# Exploring a nanobody's interface with a CheW-like protein

The target is a CheW-like domain-containing protein from Bacillota, and the starting nanobody rests its CDR2 and CDR3 loops against the target's strands.

Target sequence: MAAQATTAANTAERLDDLHGRYLTFHMGKIVYGIELAHVLDIVNVPMITRVPGLPNYIKGIINLRGKVAPVIDVRLKFNQPERAYDDKTCIIVVSIRDMKVGLIVDSVVEVLTIDDSESSPPPDLGINSSDKYLKSIAKVEGRGVIMNIDCEKFFQNDLNPF

Starting nanobody: QVQLVESGGGSVQAGGSLRLSCAASGQTSSIYWMGWFRQAPGKEREGVAALQTLLGRTYYADSVKGRFTVSLDNAKNTVYLQMNSLKPEDTALYYCAAATGYNIRGLDPEEYQYWGQGTQVTVSA

Here is the predicted structure of the unmutated complex.
């Protein structure tokens, strides 16, 4: 199916079209989703400037088109082992509460639409360290299980020092 | 190791339309940008339209905005350029190109690693 993006003149219509749409990415063997409405860009990992006194998962700051933004290593946020970055590693640039934040992920997968019927509430058991950050779990035919992140839960205490 | 094959070029009178196709094959999973470029005799190659494959964002040269539309068929690994309201100045050899970077200047030919052979578009007055 051909993907067509629209110009900036269709921003309001694009927001209506973003319902149920997710950008998916890998963290190890697990596929996570983030609502496309939060996604501003996908970029290569640039030089990261370390900032002392932050949690280990906040790797520092980066320059995004002349503006400084914090960058979060999603593996470390999820209490997973640190991994050297390679040519598939990228930063998903998101907007939350009018702030721009970079998310370092293992690789991106695709953009897809997830029906409400494919989604379930997140598990209560806390089997994965990421479970507390989820809004839903989707089982999508042909793609398996996608763990959809609740951006408000994910960032709730991370943006204050900036 | 990506091959790009353009088709759909030809001759048309001003005001007419053409649809170019570019089929991609090989190691396409790392292709994050597809672009259309053109080169008229005696001129430098210039960016016409580009598409970021993951987010679906499109970019156009000012000279073609409103007349040309780039689109992608993921199932066929094929990018299209719909060219409407063609003008004699659109006459050129049109190239398809692909790039592996996540964030590039989409209309800059130096950002692209893979190139097709080109397809001729001729617009008569």
């Amino acid at each position: 199916m051909a993907a067509q993006a629209t110009t900036a003149a269709n921003t309001a219509e694009r927001l209506d079209d973003l319902h149920g749409r997710y950008l998916t990415f890998h963290m190890g063997k697990i596929v996570y989703g983030i609502e496309l409405a939060h996604v501003l860009d996908i970029v290569n990992v640039p030089m990261i400037t370390r900032v002392p006194g932050l949690p280990n998962y906040i790797k520092g700051i980066i320059n995004l088109r002349g503006k400084v933004a914090p960058v979060i290593d999603v593996r470390l946020k999820f209490n997973q082992p640190e991994r050297a970055y390679d040519d598939k590693t990228c930063i998903i640039v998101v907007s939350i509460r009018d702030m721009k934040v970079g998310l370092i992920v293992d690789s991106v997968v695709e953009v897809l639409t997830i029906d409400d019927s494919e989604s379930s509430p997140p598990p209560d058991l806390g089997i994965n360290s990421s479970d507390k950050y989820l809004k839903s779990i989707a089982k999508v035919e042909g793609r398996g299980v996608i763990m959809n992140i609740d951006c408000e839960k994910f960032f709730q205490n991370d943006l204050n020092p900036f | 190791q990506v091959q790009l094959v353009e088709s759909g070029g030809g001759s048309v009178q001003a005001g007419g339309s053409l649809r170019l196709s570019c089929a991609a094959s090989g190691q396409t999973s790392s292709i994050y940008w597809m672009g259309w470029f053109r080169q008229a005799p005696g001129k430098e190659r210039e960016g016409v339209a580009a598409l970021q494959t993951l987010l679906g964002r499109t970019y156009y040269a000012d000279s073609v905005k409103g007349r040309f539309t780039v689109s992608l068929d993921n199932a066929k690994n094929t990018v299209y350029l719909q060219m409407n309201s063609l003008k004699p100045e659109d006459t050129a050899l049109y190239y398809c190109a692909a790039a592996t970077g996540y964030n590039i200047r989409g209309l800059d030919p130096e950002e692209y690693q893979y190139w097709g052979q080109g397809t001729q578009v001729t617009v008569s007055a």

Numbering is sequential along each chain, with no antibody scheme. In CDR2, L54 lies against target I42 and V108, L55 meets target D41 and I42, and R57 hydrogen-bonds to the target's L40 backbone. In CDR3, Y102 nestles among target I42, V43, N44, C90 and V108, while N103 touches target V43.

Every structure here, and every gain, loss or tie, is computed rather than measured. Each trial is compared with the template, the best design so far.

## Trial 1: L54V/R57V

Does L54V/R57V improve binding, or is it a liability?

Result: Neither; predicted binding is about the same. V54 keeps target I42 but loses V108, and V57 gives up arginine's backbone hydrogen bond. As the binder shifts, L55 reaches target V39 and N103 bonds to target N44, which may compensate. The template stays.

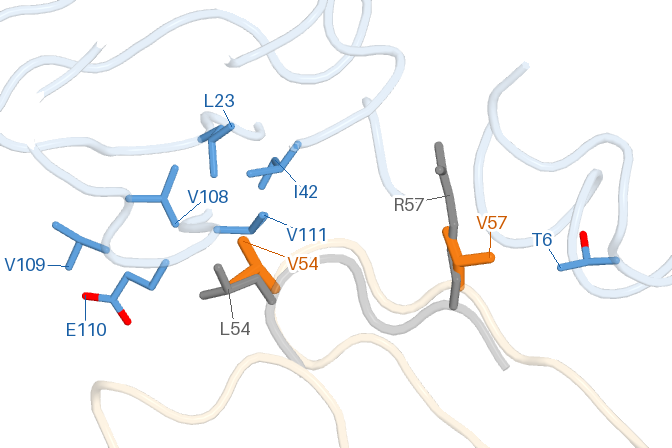
L54V/R57V near target I42 and V108, with old side chains gray, new ones orange and target residues blue. Here and below, any dashes link polar atoms that lie close in one sampled model; only those that persist from model to model count as bonds in the text.

## Trial 2: N103T/G106E

True or false: N103T/G106E binds less well than the template?

Result: False; it is predicted to bind better. T103 trades contact with target V43 for packing and a backbone hydrogen bond at N44. Where glycine had no stable partner, E106 forms a salt bridge with target R65. Either substitution could explain the gain, and both carry forward.

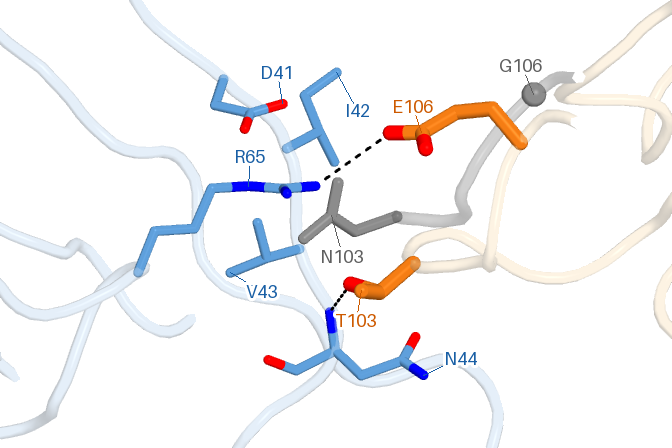
N103T/G106E with target V43, N44 and R65.

## Trial 3: G56L/T58I

What does G56L/T58I do to binding?

Result: It impairs predicted binding. L56 finds target L15, and position 58 goes from grazing target T7 and A8 to a backbone hydrogen bond with E13. These additions don't explain the decline, though losing glycine's flexibility might. Neither substitution is kept.

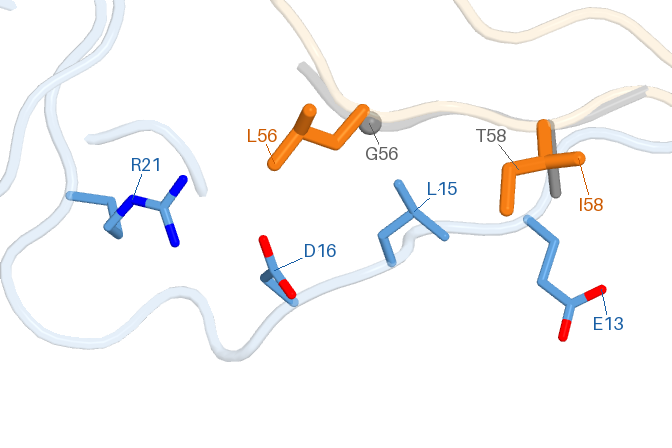
G56L/T58I near target E13 and L15, with the old binder overlaid on the new pose.

## Trial 4: G101H

Is G101H a good idea or a bad one for binding?

Result: A good one; computed affinity rises. Glycine made no lasting contact, and histidine only brushes target N44. That hardly accounts for the gain, which may instead reflect the accompanying shift in pose. H101 joins the template.

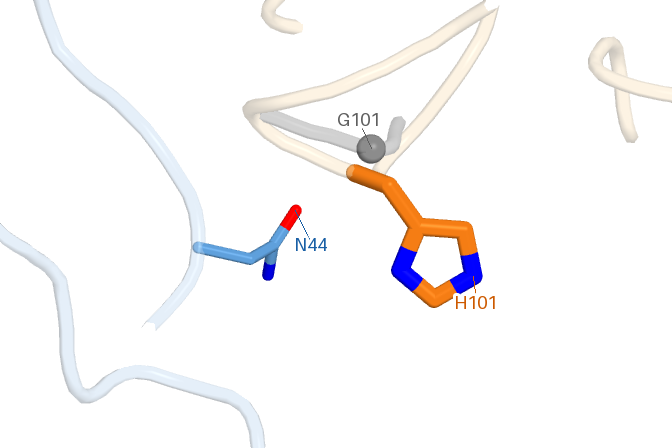
G101H beside target N44.

## Trial 5: L54D

Up, down or flat: where does binding go after L54D?

Result: Far down, in the prediction. Leucine sat against target I42, V108 and E110; with aspartate, the binder cannot be placed reliably. A negative charge probably suits neither the hydrophobic surface nor the nearby glutamate. L54 stays.

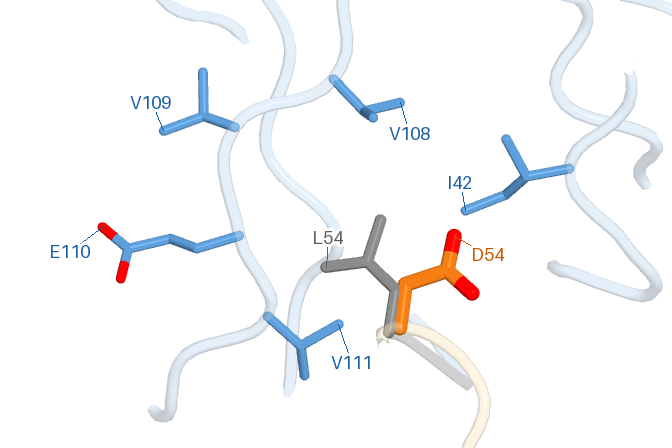
L54D overlaid on the earlier pose, near target I42, V108 and E110.

## Trial 6: Y102T

Is Y102T an improvement or a liability?

Result: A liability for modelled binding. Tyrosine spanned target I42, V43, N44, C90 and V108 and hydrogen-bonded to N44 and K88. Threonine keeps only the V108 contact, apparently too small to cover the patch. The template is unchanged.

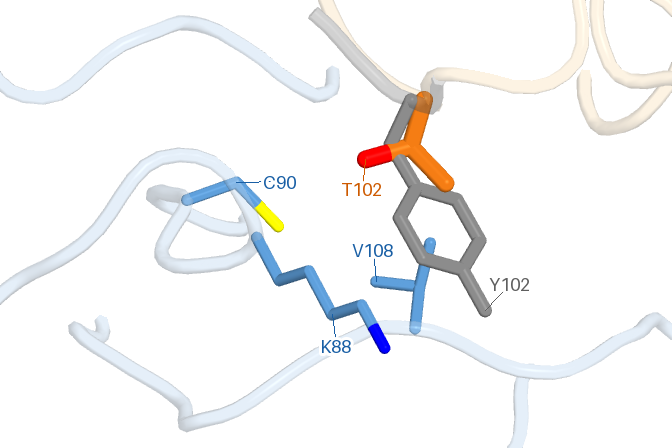
Y102T near target K88, C90 and V108, with the old binder overlaid on the new pose.

## Trial 7: Q52N

True or false: Q52N weakens the template's binding?

Result: True, and the predicted loss is large. Q52 hydrogen-bonded to target D41, whereas N52 has no consistent partner. Asparagine carries the same amide on a side chain one carbon shorter, so reach seems to matter. Q52 remains.

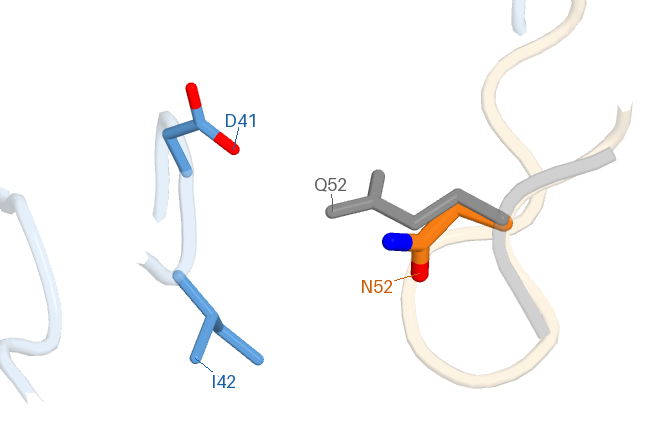
Q52N with target D41 and I42.

## Trial 8: L54F

How does L54F affect binding?

Result: It lowers expected affinity. Phenylalanine retains target I42, V108 and E110 and adds V109, but the pose moves and binder Y32 leaves target V108. The ring may fit less comfortably despite its wider reach. The template keeps leucine.

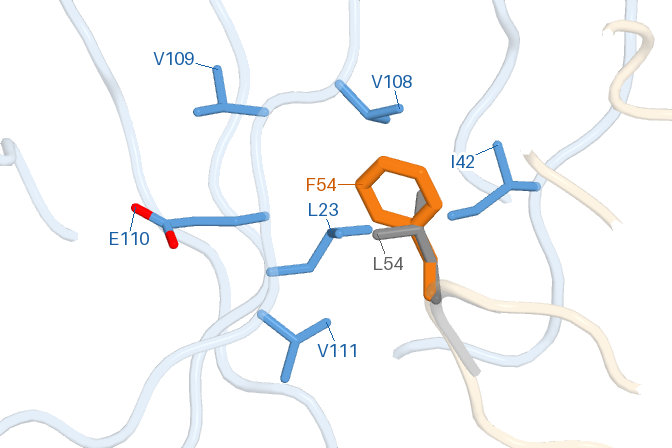
L54F against target I42, V108, V109 and E110.

## Trial 9: Y32K

Y32K: good or bad for binding?

Result: Good; predicted affinity increases. This CDR1 position loses its contact with target V108, and binder Y102 loses its bond to target K88 and packing against N44. However, L54 now reaches target L23, and I104's backbone bonds to target R65. The benefit therefore looks indirect, arising from a shifted pose. K32 enters the template.

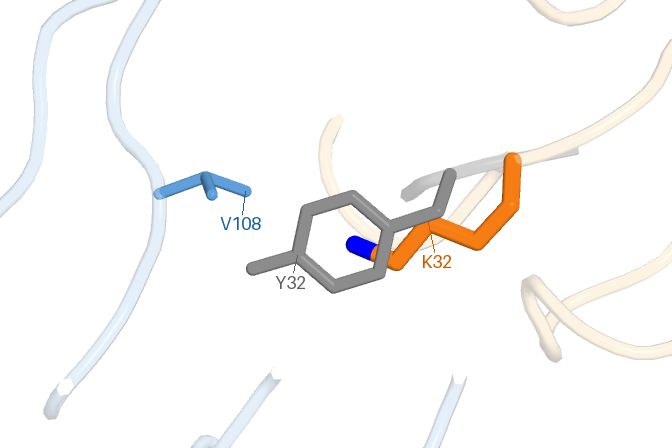
Y32K near target V108.

## Trial 10: Q52N/Y102L

Is binding up, down or flat after Q52N/Y102L?

Result: Sharply down, as computed. Q52 bonded to target D41 and Y102 covered the patch around target C90, but the variant has no trustworthy pose. Q52N was already costly alone, so leucine's share is unclear. Both are discarded.

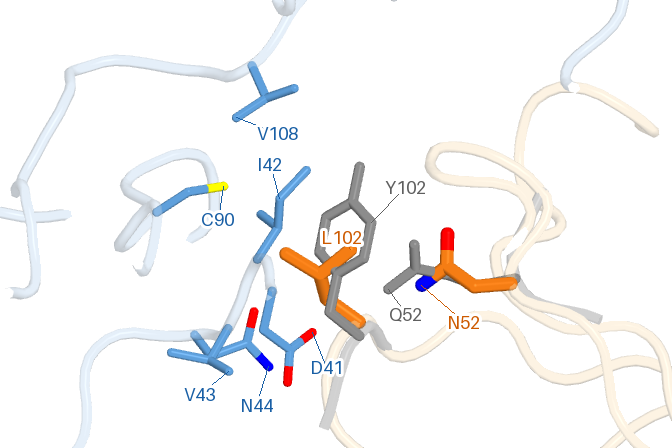
Q52N/Y102L with target D41, I42, C90 and V108.

## Trial 11: T58S/Y102G

Does T58S/Y102G help binding or hurt it?

Result: It hurts predicted binding badly. S58 loses a faint contact with target T6. G102 merely skims target I42, C90 and V108, where tyrosine packed, and binder T103 loses its hydrogen bonds to target N44. The missing ring is a plausible cause, though this pair doesn't isolate it. The template stands.

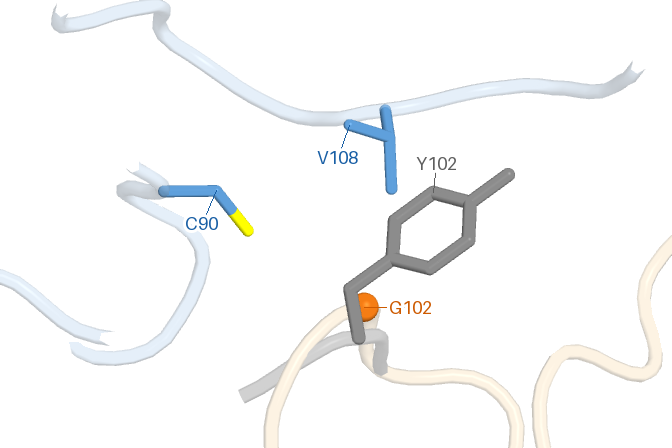
Y102G near target C90 and V108, with the old binder overlaid on the new pose.

## Trial 12: R57N/Y102I

True or false: R57N/Y102I falls short of the template?

Result: True; modelled binding is far weaker. N57 exchanges a salt bridge with target D41 and a bond to T6 for a bond to the target's L40 backbone. Of tyrosine's target partners, I102 retains only I42. Binder L54 also loses much of its packing, suggesting wider disruption. Neither substitution carries forward.

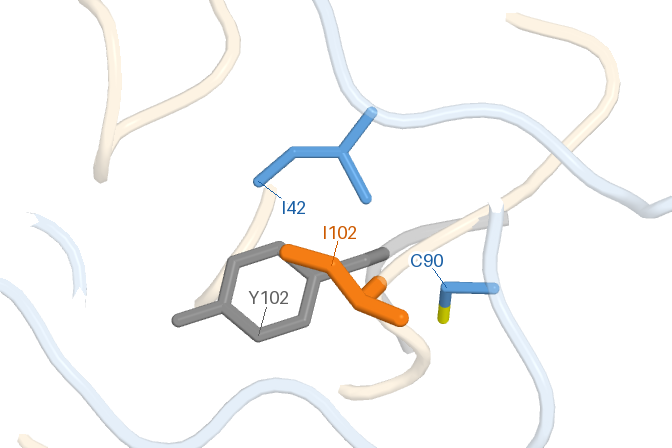
Y102I near target I42 and C90, with the old binder overlaid on the new pose.

## Trial 13: L54R/E106Y

What happens to binding with L54R/E106Y?

Result: It is predicted to weaken. R54 holds target I42 and V108 and bonds to the V109 backbone, but loses L23, E110 and V111. Y106 replaces the salt bridge to target R65 with a hydrogen bond. Lost packing and lost charge pairing could both contribute, and the template stays.

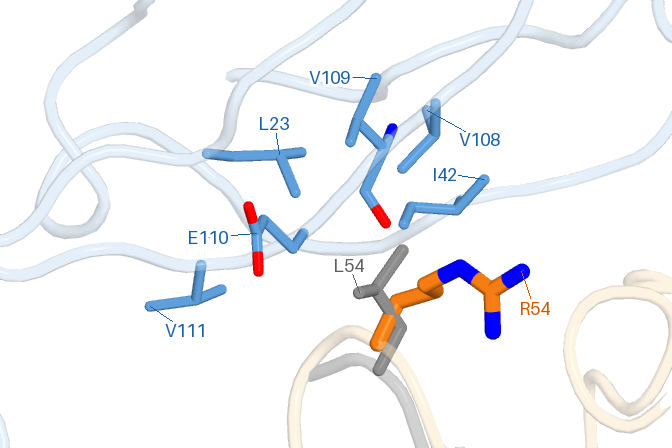
L54R among target L23, I42 and V108 through V111.

## Trial 14: Y102L

Is Y102L alone a good idea or a bad one?

Result: A bad one; computed affinity drops. Leucine preserves contact with target I42, V43 and C90, plus the backbone bond to N44, but misses V108. Hydrophobicity without the ring's reach appears insufficient. Y102 is retained.

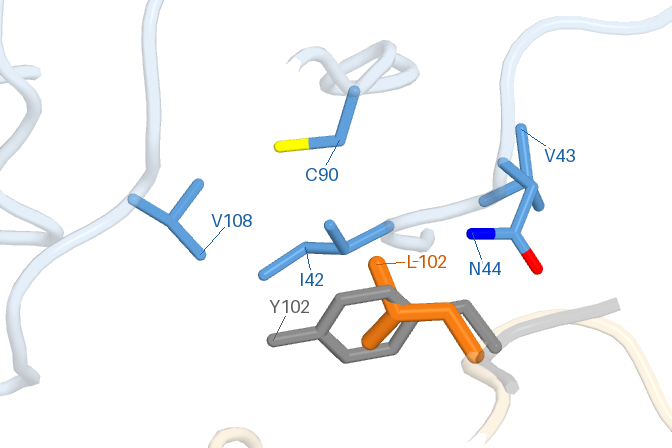
Y102L with target I42, V43, N44, C90 and V108.

## Trial 15: I104L

Up, down or flat after I104L?

Result: Flat; expected binding is about the same. I104 bonded through its backbone to target R65, whereas L104 leans against target V43, P46 and R65. Binder T103 stops packing against target N44, so gains and losses may cancel. The template keeps I104.

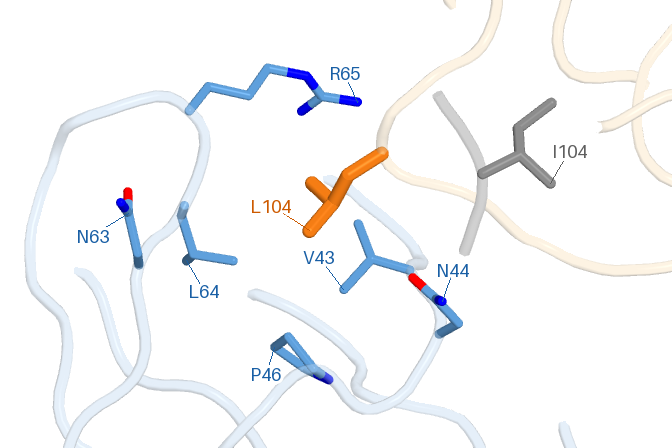
I104L near target V43, P46 and R65, with the old binder overlaid on the new pose.

## Trial 16: L54Y

Does L54Y improve binding, or is it a liability?

Result: It is a large predicted liability. Leucine fitted against target L23, I42, V108, E110 and V111, while tyrosine yields no dependable pose. As with phenylalanine, ring bulk may interfere, and burying a hydroxyl could add to the cost. L54 stays.

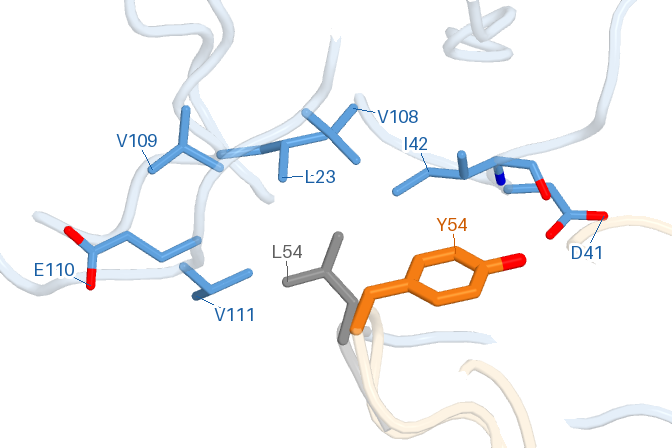
L54Y overlaid on the earlier pose, near target L23, I42 and V108.

## Trial 17: L55Y/G56R

True or false: L55Y/G56R binds less well than the template?

Result: True, by a wide predicted margin. Y55 keeps leucine's contacts with target D41 and I42 and adds hydrogen bonds to both, but loses V39. R56, like glycine, finds no regular partner. The contacts don't explain so large a drop, and neither substitution is kept.

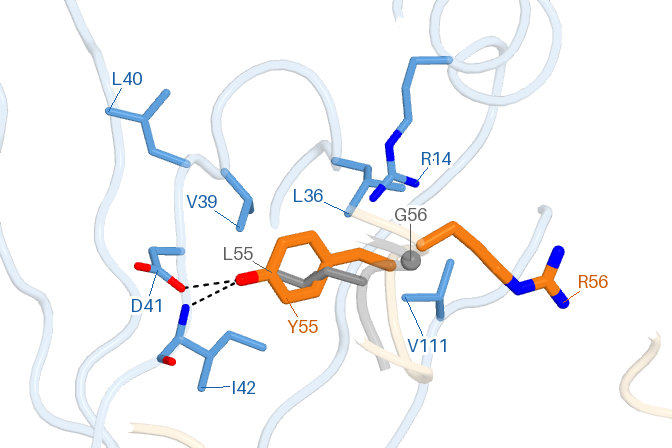
L55Y/G56R near target V39, D41 and I42.

## The final design: Y32K/G101H/N103T/G106E

The best design is the template from trial 9. It is predicted to bind far better than the start, with a confidently modelled interface.

Final nanobody: QVQLVESGGGSVQAGGSLRLSCAASGQTSSIKWMGWFRQAPGKEREGVAALQTLLGRTYYADSVKGRFTVSLDNAKNTVYLQMNSLKPEDTALYYCAAATHYTIRELDPEEYQYWGQGTQVTVSA

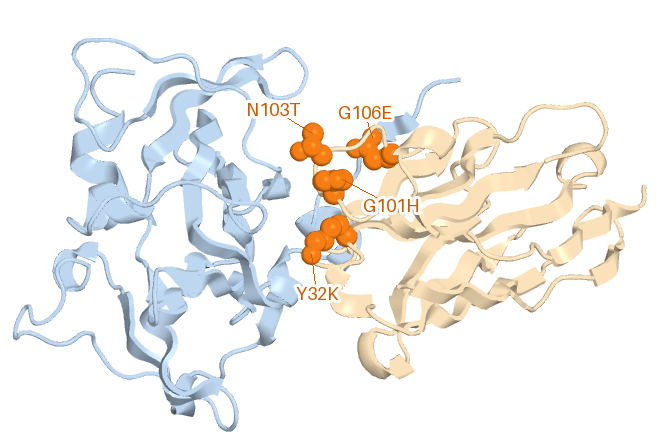
The final complex, with the target pale blue, the binder pale orange and side chains that differ from the start as orange spheres.

## What this target wants

The predictions favor covering the hydrophobic surface around target I42 and V108 with an aliphatic side chain at binder position 54 and tyrosine at 102. Leucine suits 54, and valine is tolerated alongside R57V.

Around this core, they favor polar partners with enough reach: binder Q52 and R57 for target D41, although R57 was replaceable in the starting design alongside L54V. Binder T103 and E106, favored as a pair, engage target N44 and R65. Binder K32 and H101 also help, perhaps by adjusting the pose.

The predictions argue against aromatic or charged residues at binder position 54, smaller residues at 102 and a shorter amide at 52. Both pairs that replace binder G56 also fare worse, so keeping glycine is the cautious choice, even when a substitution offers extra contacts.